Antibody variants against a DUF3781 domain-containing protein

The target is a small protein containing a DUF3781 domain, and the binder is an antibody Fv, a pair of heavy-chain and light-chain variable domains.

Target sequence: MEDKQILLDNIDKVHTTEMGIDRIKKNLKIVTEDVVAYCINKILDKNCNIYKQGKNWYCEVENIKITINSYSYTIITVHIVK

Starting antibody: VH: QVQLVQSGAEVKKPGASVKVSCKASGYNFLFEFLHWVRQAPGQGLEWMGRIYPDLEYAKYAPRLQDRVTMTRDTSTSTVYMELSSLRSEDTAVYYCARLNFRVPDYRSYWGQGTTVTVSS VL: DVVMTQSPLSLPVTLGQPASISCKSSQSLLRNKGVTRLNWFQQRPGQSPRRLIYEISNRVSGVPDRFSGSGSGTDFTLKISRVEAEDVGVYYCMQSTYFPETFGQGTRLEIK

A model of the two together, with the target as the first chain:
């Protein structure tokens, strides 16, 4: 079973917490009306490298890395990759 | 207030196609998934698929994926569901719905439904 | 696909009495430390459906507290503590834990 396909089939379950919203905005230094939509657009980018390691998916695209819990679809962290 | 308004009733012959529209207002159309659910007369609800309007990214129920296409027009905040190769068992009321399976808003918002009748 | 099976399919109830609707899934909806996305919808005669319950037991804002959901794994229940005339309609369980989303066949609640 392809782990990438499972995430994409369930992309409408991806979310974060109120604290997660604030943390993501701070980490990326971005202004957006919808942080989760920003992340969904990055995950769905054709150049996004998606893989599972342990209990998390990791989505790497451009200069960012998105970490998502695979059981809850919660965005745990988003950060700039140096 | 969130509102979903669907196109009017359709009568079709077997083998034809139907395209139902769903115009959204009262929220940011691009960033909310819209779902299609149908209900044959006297029958239960059947999930057909969903679309993410910003990217026109759709996923369909496997039973229907060969015949259903979901698209959108960002300029009119409208989603379309097209079902091809119609059969009599496709006679149903077709609903569009904003269904959230995640925080923060779990209210469901439904269109008024569109009756599609397929008869020879 | 996860098959959702409701019982009873028809449920006549006396006004003011409790009602209980069962929903069983063909596979466990329990995910390790995750969210079990089991929903209940109500469809009143001639109306579009509306969600009553999300994530097994949480009422959607505006839903009366006489509605409650419970269960785990494969077995789920919707209860109405005291049925009112406005509760007439068809009730559907629906799982969104696994793609594709699937509904139960519905339970028609009637006043006898």
């Amino acid at each position: 079973m392809e782990d990438k396909q499972i995430l994409l089939d369930n992309i409408d379950k991806v979310h974060t917490t109120e604290m997660g919203i604030d943390r993501i905005k701070k980490n990326l230094k971005i202004v957006t009306e919808d942080v989760v939509a920003y992340c969904i657009n990055k995950i769905l980018d054709k150049n996004c490298n998606i893989y599972k390691q342990g209990k998390n998916w990791y989505c790497e695209v451009e200069n960012i890395k998105i970490t998502i819990n695979s059981y809850s679809y919660t965005i745990i962290t988003v950060h700039i990759v140096k | 207030q969130v509102q979903l308004v669907q196109s009017g009733a359709e009568v079709k012959k077997p083998g034809a196609s139907v395209k139902v529209s769903c115009k959204a207002s009262g929220y940011n159309f691009l960033f909310e998934f819209l779902h299609w659910v149908r209900q044959a007369p006297g029958q239960g609800l059947e999930w057909m698929g969903r679309i993410y309007p910003d990217l026109e990214y759709a996923k369909y129920a496997p039973r229907l994926q060969d015949r259903v296409t979901m698209t959108r027009d960002t300029s009119t905040s409208t989603v379309y569901m097209e079902l091809s190769s119609l059969r009599s068992e496709d006679t149903a009321v077709y609903y569009c719905a904003r269904l959230n399976f995640r925080v923060p808003d779990y209210r469901s918002y439904w269109g008024q439904g569109t009756t599609v009748t397929v008869s020879s | 696909d996860v098959v959702m099976t409701q019982s009873p399919l028809s449920l006549p109830v006396t006004l003011g009495q409790p009602a209980s609707i069962s929903c069983k899934s063909s596979q466990s909806l329990l995910r390790n430390k995750g969210v079990t996305r089991l929903n209940w919808f109500q469809q009143r005669p001639g109306q579009s459906p509306r969600r009553l319950i999300y994530e097994i037991s949480n009422r959607v804002s505006g839903v009366p507290d006489r509605f409650s959901g419970s269960g785990s794994g494969t077995d789920f229940t919707l209860k109405i503590s005291r049925v009112e005339a406005e509760d007439v309609g068809v009730y559907y369980c629906m799982q969104s834990t696994y793609f594709p989303e699937t509904f139960g066949q519905g339970t028609r609640l009637e006043i006898k």

Residues are numbered sequentially along each chain, not by an antibody numbering scheme. The site on the target includes a charged stretch around D9, D12 and K13, a helix presenting A37, I40, N41 and L44, and loop residues such as H15, E33 and Y71. All structures and binding outcomes described here are computed, not measured. Each trial is compared with the parent sequence, meaning the best design up to that point.

Trial 1. The change is heavy-chain Y57→V in CDR-H2, where the tyrosine rests against target L44. Predicted binding is greatly reduced, and the parent sequence is kept. The variant cannot be placed reliably on the target, so its contacts are unknown. Valine may be too short to cover the surface that the ring reaches.

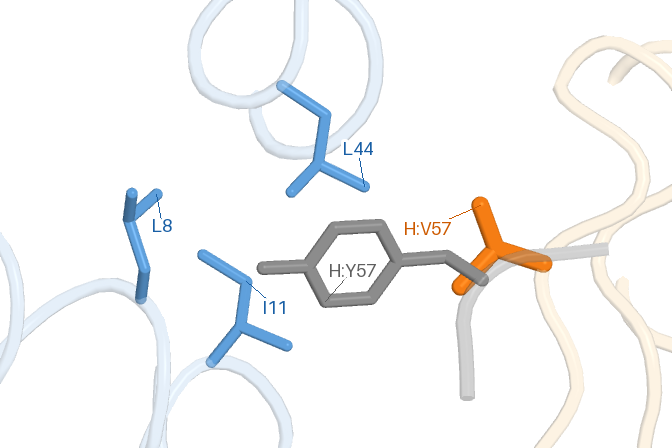
Heavy-chain Y57→V, with the old side chain in gray, the new one in orange, and target L8, I11 and L44 in blue. Dashes in these pictures mark polar contacts in a single prediction; some don't hold up in repeat predictions, and the text doesn't count them.

Trial 2. Heavy-chain L55→E replaces a CDR-H2 leucine that lies against target N41 and L44. The result is a large predicted loss, so leucine stays. No dependable bound structure emerges, but a plausible cause is the cost of stripping water from a carboxylate beside the hydrophobic L44.

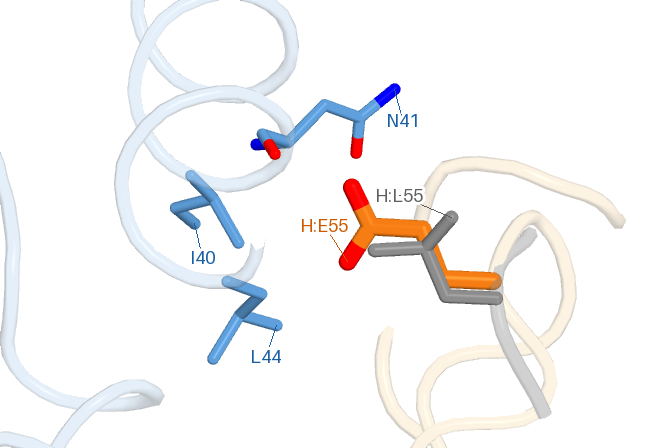
Heavy-chain L55→E laid onto the parent's pose, with target I40, N41 and L44.

Trial 3. Heavy-chain D54→M replaces a CDR-H2 aspartate that hydrogen-bonds to target N41. Predicted binding is improved, and the variant becomes the parent sequence. Methionine only grazes N41, but heavy-chain Y52 now lies against target N41 and L44, while heavy-chain L55 loses its contact with N41. The benefit may come from removing a charge near a largely nonpolar helix face and letting the tyrosine settle.

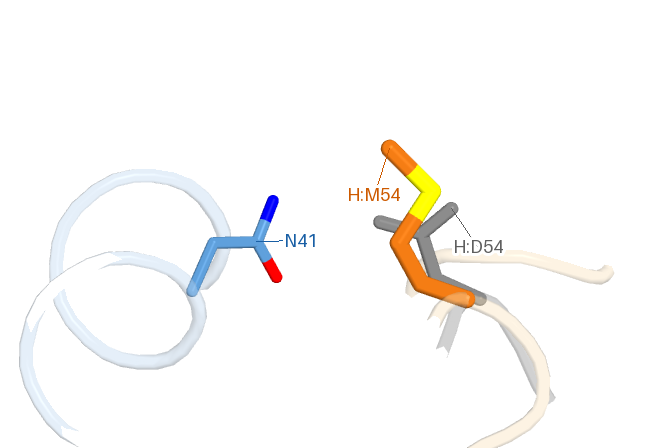
Heavy-chain D54→M beside target N41.

Trial 4. Heavy-chain M54→L exchanges that methionine, with its light touch on target N41, for another hydrophobic residue. The variant is a poorer predicted binder and is set aside. Leucine makes no lasting contact with the target, which suggests that methionine's length and flexibility matter beyond its nonpolar character.

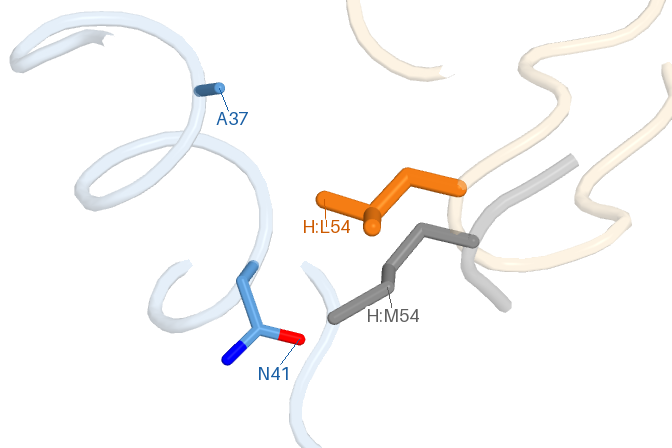
Heavy-chain M54→L with target A37 and N41.

Trial 5. Heavy-chain Y52→L alters the CDR-H2 tyrosine that covers target I40, N41 and L44 and hydrogen-bonds to N41. The modelled interaction gets much weaker, and tyrosine is retained. Leucine merely brushes I40 and L44. Heavy-chain M54 and L55 move against target N41, but apparently cannot make up for the broad ring and its hydrogen bond.

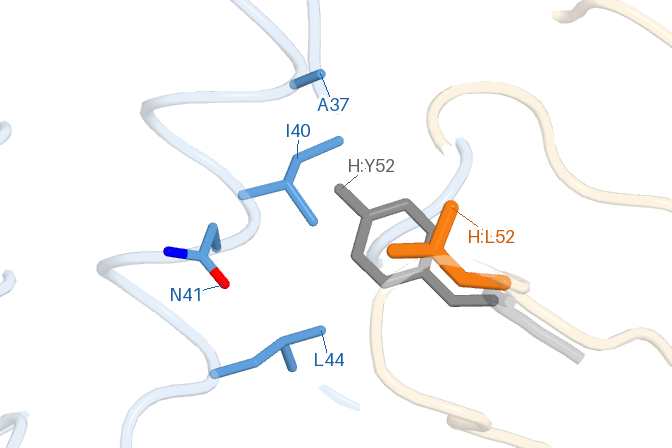
Heavy-chain Y52→L facing target A37, I40, N41 and L44.

Trial 6. Light-chain N32→D puts a negative charge in CDR-L1, where the asparagine sits against target Y71. Predicted binding is essentially unchanged, so the parent sequence stands. Aspartate keeps the same contact, probably because it has nearly the same shape and the contact depends little on charge.

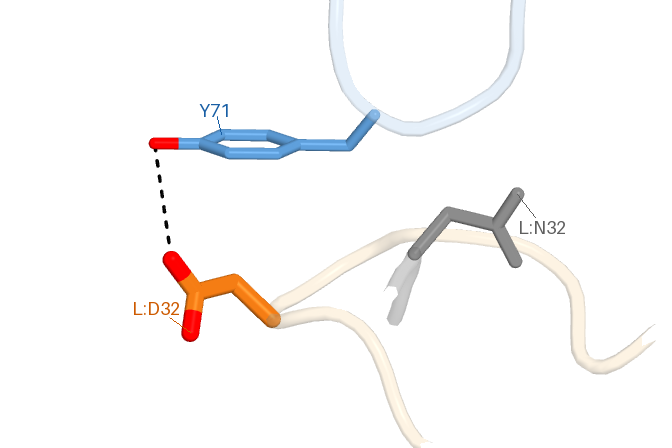
Light-chain N32→D beside target Y71, with the parent laid onto the variant's pose.

Trial 7. Heavy-chain R50→S shortens a CDR-H2 arginine that lies against target D12, forms a salt bridge with it and hydrogen-bonds to the D9 backbone, while sitting near the positive target K13. There is no clear predicted gain or loss, and arginine stays. Serine has no persistent contact. Heavy-chain Y57 reaches target I11, and heavy-chain K59 trades its salt bridge with target D9 for packing and a backbone hydrogen bond there. These adjustments, with less repulsion from K13, may offset what is lost.

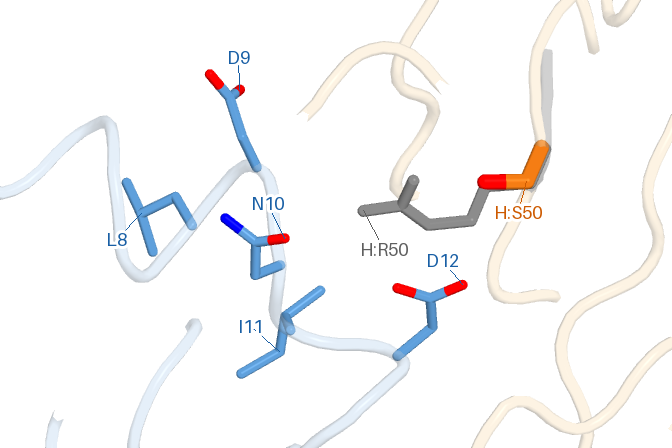
Heavy-chain R50→S with the target stretch from L8 to D12.

Trial 8. Heavy-chain F33→K and Y52→W are made together. The CDR-H1 phenylalanine contacts target I11, D12 and I40, and the tyrosine contacts target I40, N41 and L44. The pair is predicted to diminish binding sharply and is dropped. The model gives no trustworthy arrangement of the complex. A charge beside the isoleucines or an oversized ring against the helix could be responsible, but the effects cannot be separated.

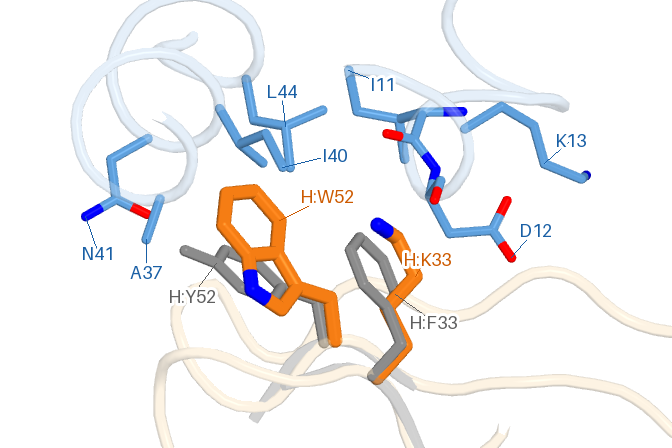
Heavy-chain F33→K and Y52→W laid onto the parent's pose, with target residues including I11, D12, I40, N41 and L44.

Trial 9. Heavy-chain V103→P changes a CDR-H3 valine that only skims target H15 and T16. This is a better predicted binder, and it becomes the parent sequence. Proline rests against H15, and the adjacent heavy-chain R102 regains its contact with target K13 and its hydrogen bond to the V14 backbone, although heavy-chain Y52 no longer packs against target N41. Proline restricts the backbone and may hold the loop in a shape that suits the site.

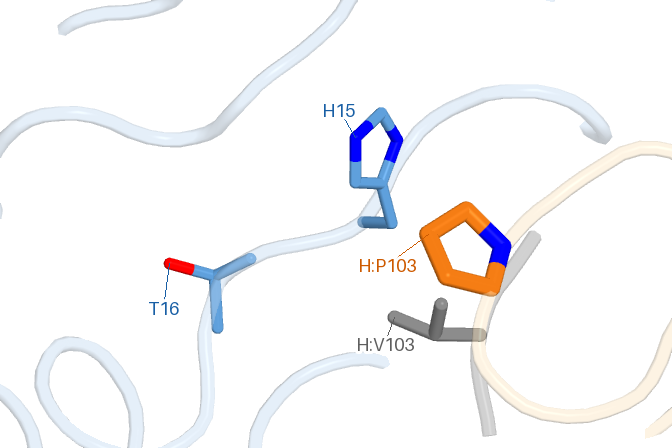
Heavy-chain V103→P with target H15 and T16.

Trial 10. Heavy-chain N28→H and F33→N both fall in CDR-H1, where the asparagine hydrogen-bonds to target E33 and the phenylalanine touches target I11, D12 and I40. Predicted binding is reduced, and neither change is kept. Histidine preserves the bond to E33, whereas the new asparagine touches only D12. Hydrogen bonds from heavy-chain R50 to the target L8 backbone and from light-chain R31 to target Y73 also disappear. Lost cover over the isoleucines is a likely cause, though neither change is tested alone.

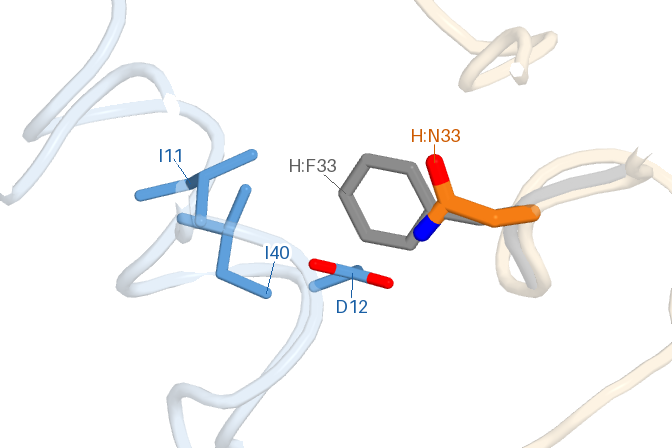
Heavy-chain F33→N with target I11, D12 and I40.

Trial 11. Heavy-chain Y52→M and Y57→L replace two CDR-H2 tyrosines. The first contacts target I40 and L44 and hydrogen-bonds to N41, and the second contacts L44. A large predicted loss follows, leaving the parent sequence in place. Leucine still meets L44, but methionine hardly reaches I40. Heavy-chain N28 and F33 lose their contacts with target E33 and I40 respectively, while heavy-chain K59 gains packing against target D9. Hydrophobicity alone seems a poor substitute for the tyrosines.

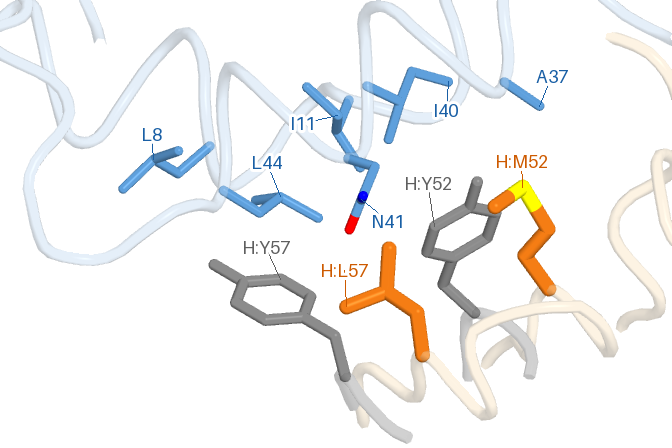
Heavy-chain Y52→M and Y57→L with target L8, I11, A37, I40 and L44.

Trial 12. Heavy-chain L55→V is combined with light-chain E101→Y. The leucine touches target L44, while the CDR-L3 glutamate forms a salt bridge with target K13 but sits near the negative D12. The modelled interaction gets stronger, and both changes enter the parent sequence. Valine contacts target N41, and the new tyrosine lies against D12 and hydrogen-bonds to both D12 and K13. Heavy-chain M54 gains contact with target A37. In exchange, heavy-chain F33 leaves target I40, heavy-chain Y52 loses its bond to N41, and light-chain R37 comes near the like charge of K13. Relief of repulsion at D12 is a plausible reason for the gain, but either change could contribute.

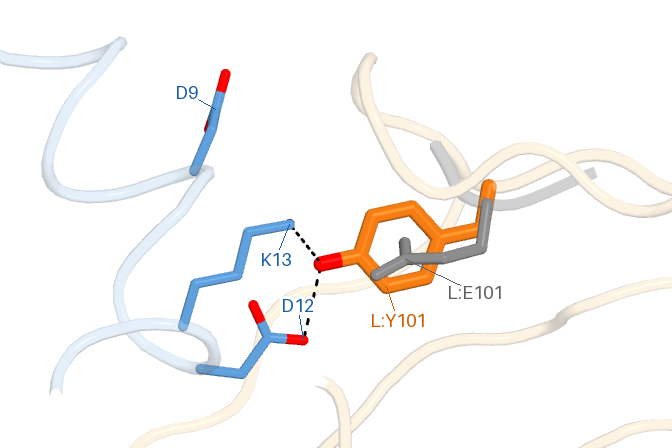
Light-chain E101→Y with target D9, D12 and K13.

Trial 13. Light-chain Y101→L replaces the tyrosine now bonded to target D12 and K13. The change is predicted to diminish binding, so tyrosine remains. Leucine has no stable contact with the target. Since it too is uncharged, the comparison suggests that tyrosine contributes through its reach and hydrogen bonds, beyond simply lacking a negative charge.

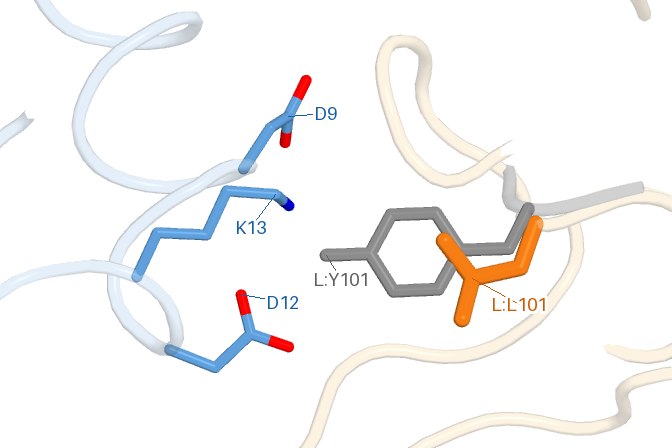
Light-chain Y101→L with target D9, D12 and K13.

Trial 14. Light-chain K33→F and F99→N alter a CDR-L1 lysine touching target Y71 and a CDR-L3 phenylalanine touching target D9. Predicted binding is about the same, and the parent sequence is retained. Both new residues keep those partners, while heavy-chain F33 and F101 gain contacts with target I40 and K13 respectively. The changed positions appear tolerant, although opposing effects could be cancelling.

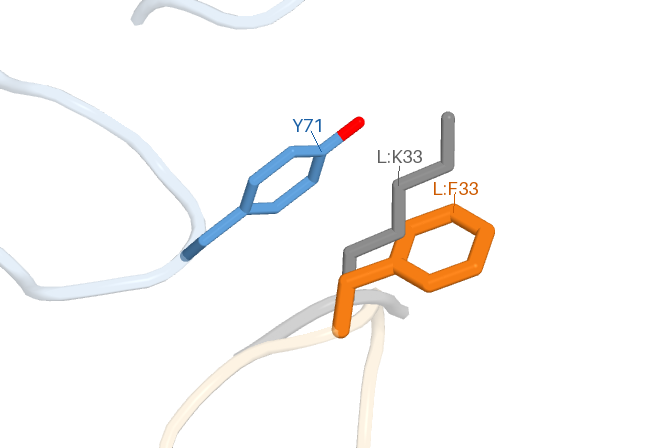
Light-chain K33→F beside target Y71.

Trial 15. Heavy-chain Y52→P and Y57→M replace one tyrosine that now rests on target A37 and I40 and another that rests on target L44. The variant is a poorer predicted binder and is not carried forward. Methionine maintains the L44 contact, but proline only brushes that residue. Heavy-chain V55 shifts from target N41 to L44, and heavy-chain F33 returns to target I40. Losing aromatic cover on the helix probably contributes, though the contacts do not establish why the loss is milder than in trial 11.

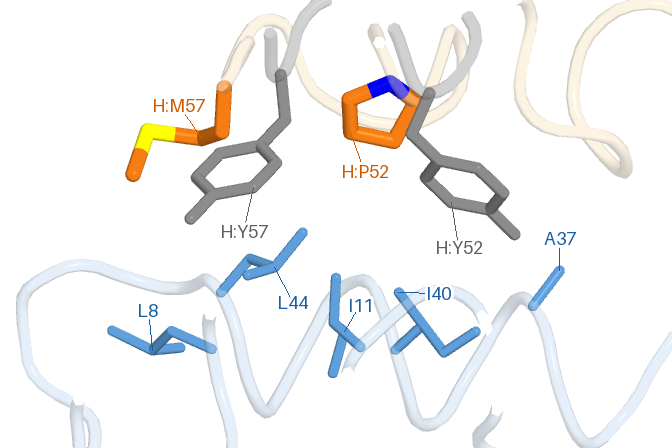
Heavy-chain Y52→P and Y57→M with target L8, I11, A37, I40 and L44.

The best design overall is the variant from trial 12. It carries heavy-chain D54→M, L55→V and V103→P with light-chain E101→Y. Its predicted binding is greatly improved over the start, and its interface is modelled with confidence.

Final antibody: VH: QVQLVQSGAEVKKPGASVKVSCKASGYNFLFEFLHWVRQAPGQGLEWMGRIYPMVEYAKYAPRLQDRVTMTRDTSTSTVYMELSSLRSEDTAVYYCARLNFRPPDYRSYWGQGTTVTVSS VL: DVVMTQSPLSLPVTLGQPASISCKSSQSLLRNKGVTRLNWFQQRPGQSPRRLIYEISNRVSGVPDRFSGSGSGTDFTLKISRVEAEDVGVYYCMQSTYFPYTFGQGTRLEIK

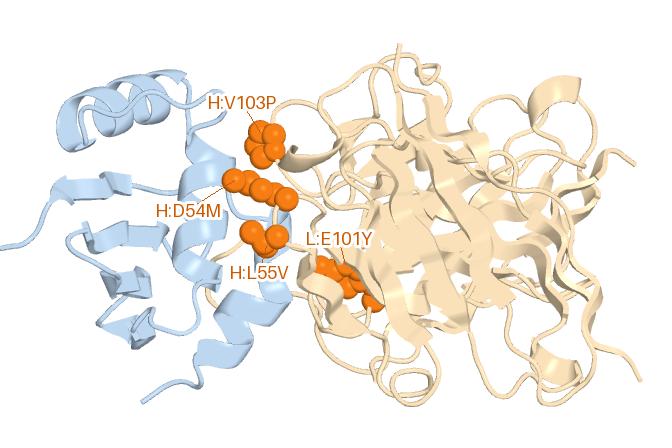
The whole final complex, with the target in pale blue, the antibody in pale orange and the side chains that differ from the start as orange spheres.

Against the target helix from A37 to L44, the predictions favor tyrosines at heavy-chain 52 and 57, supported by a flexible methionine at 54 and a nonpolar valine or leucine at 55. They also favor phenylalanine at heavy-chain 33, over target I11 and D12, although that evidence comes only from paired changes. Proline is preferred at heavy-chain 103, beside target H15. At light-chain 101 the preference is tyrosine, a long, neutral side chain able to hydrogen-bond to both target D12 and K13.

Heavy-chain 50 and light-chain 32, 33 and 99 appear more permissive, at least for the changes tried. The predictions argue against replacing the CDR-H2 tyrosines with aliphatic residues, placing a negative charge at heavy-chain 55, or using leucine at heavy-chain 54 or light-chain 101, where it fails to keep contact with the target.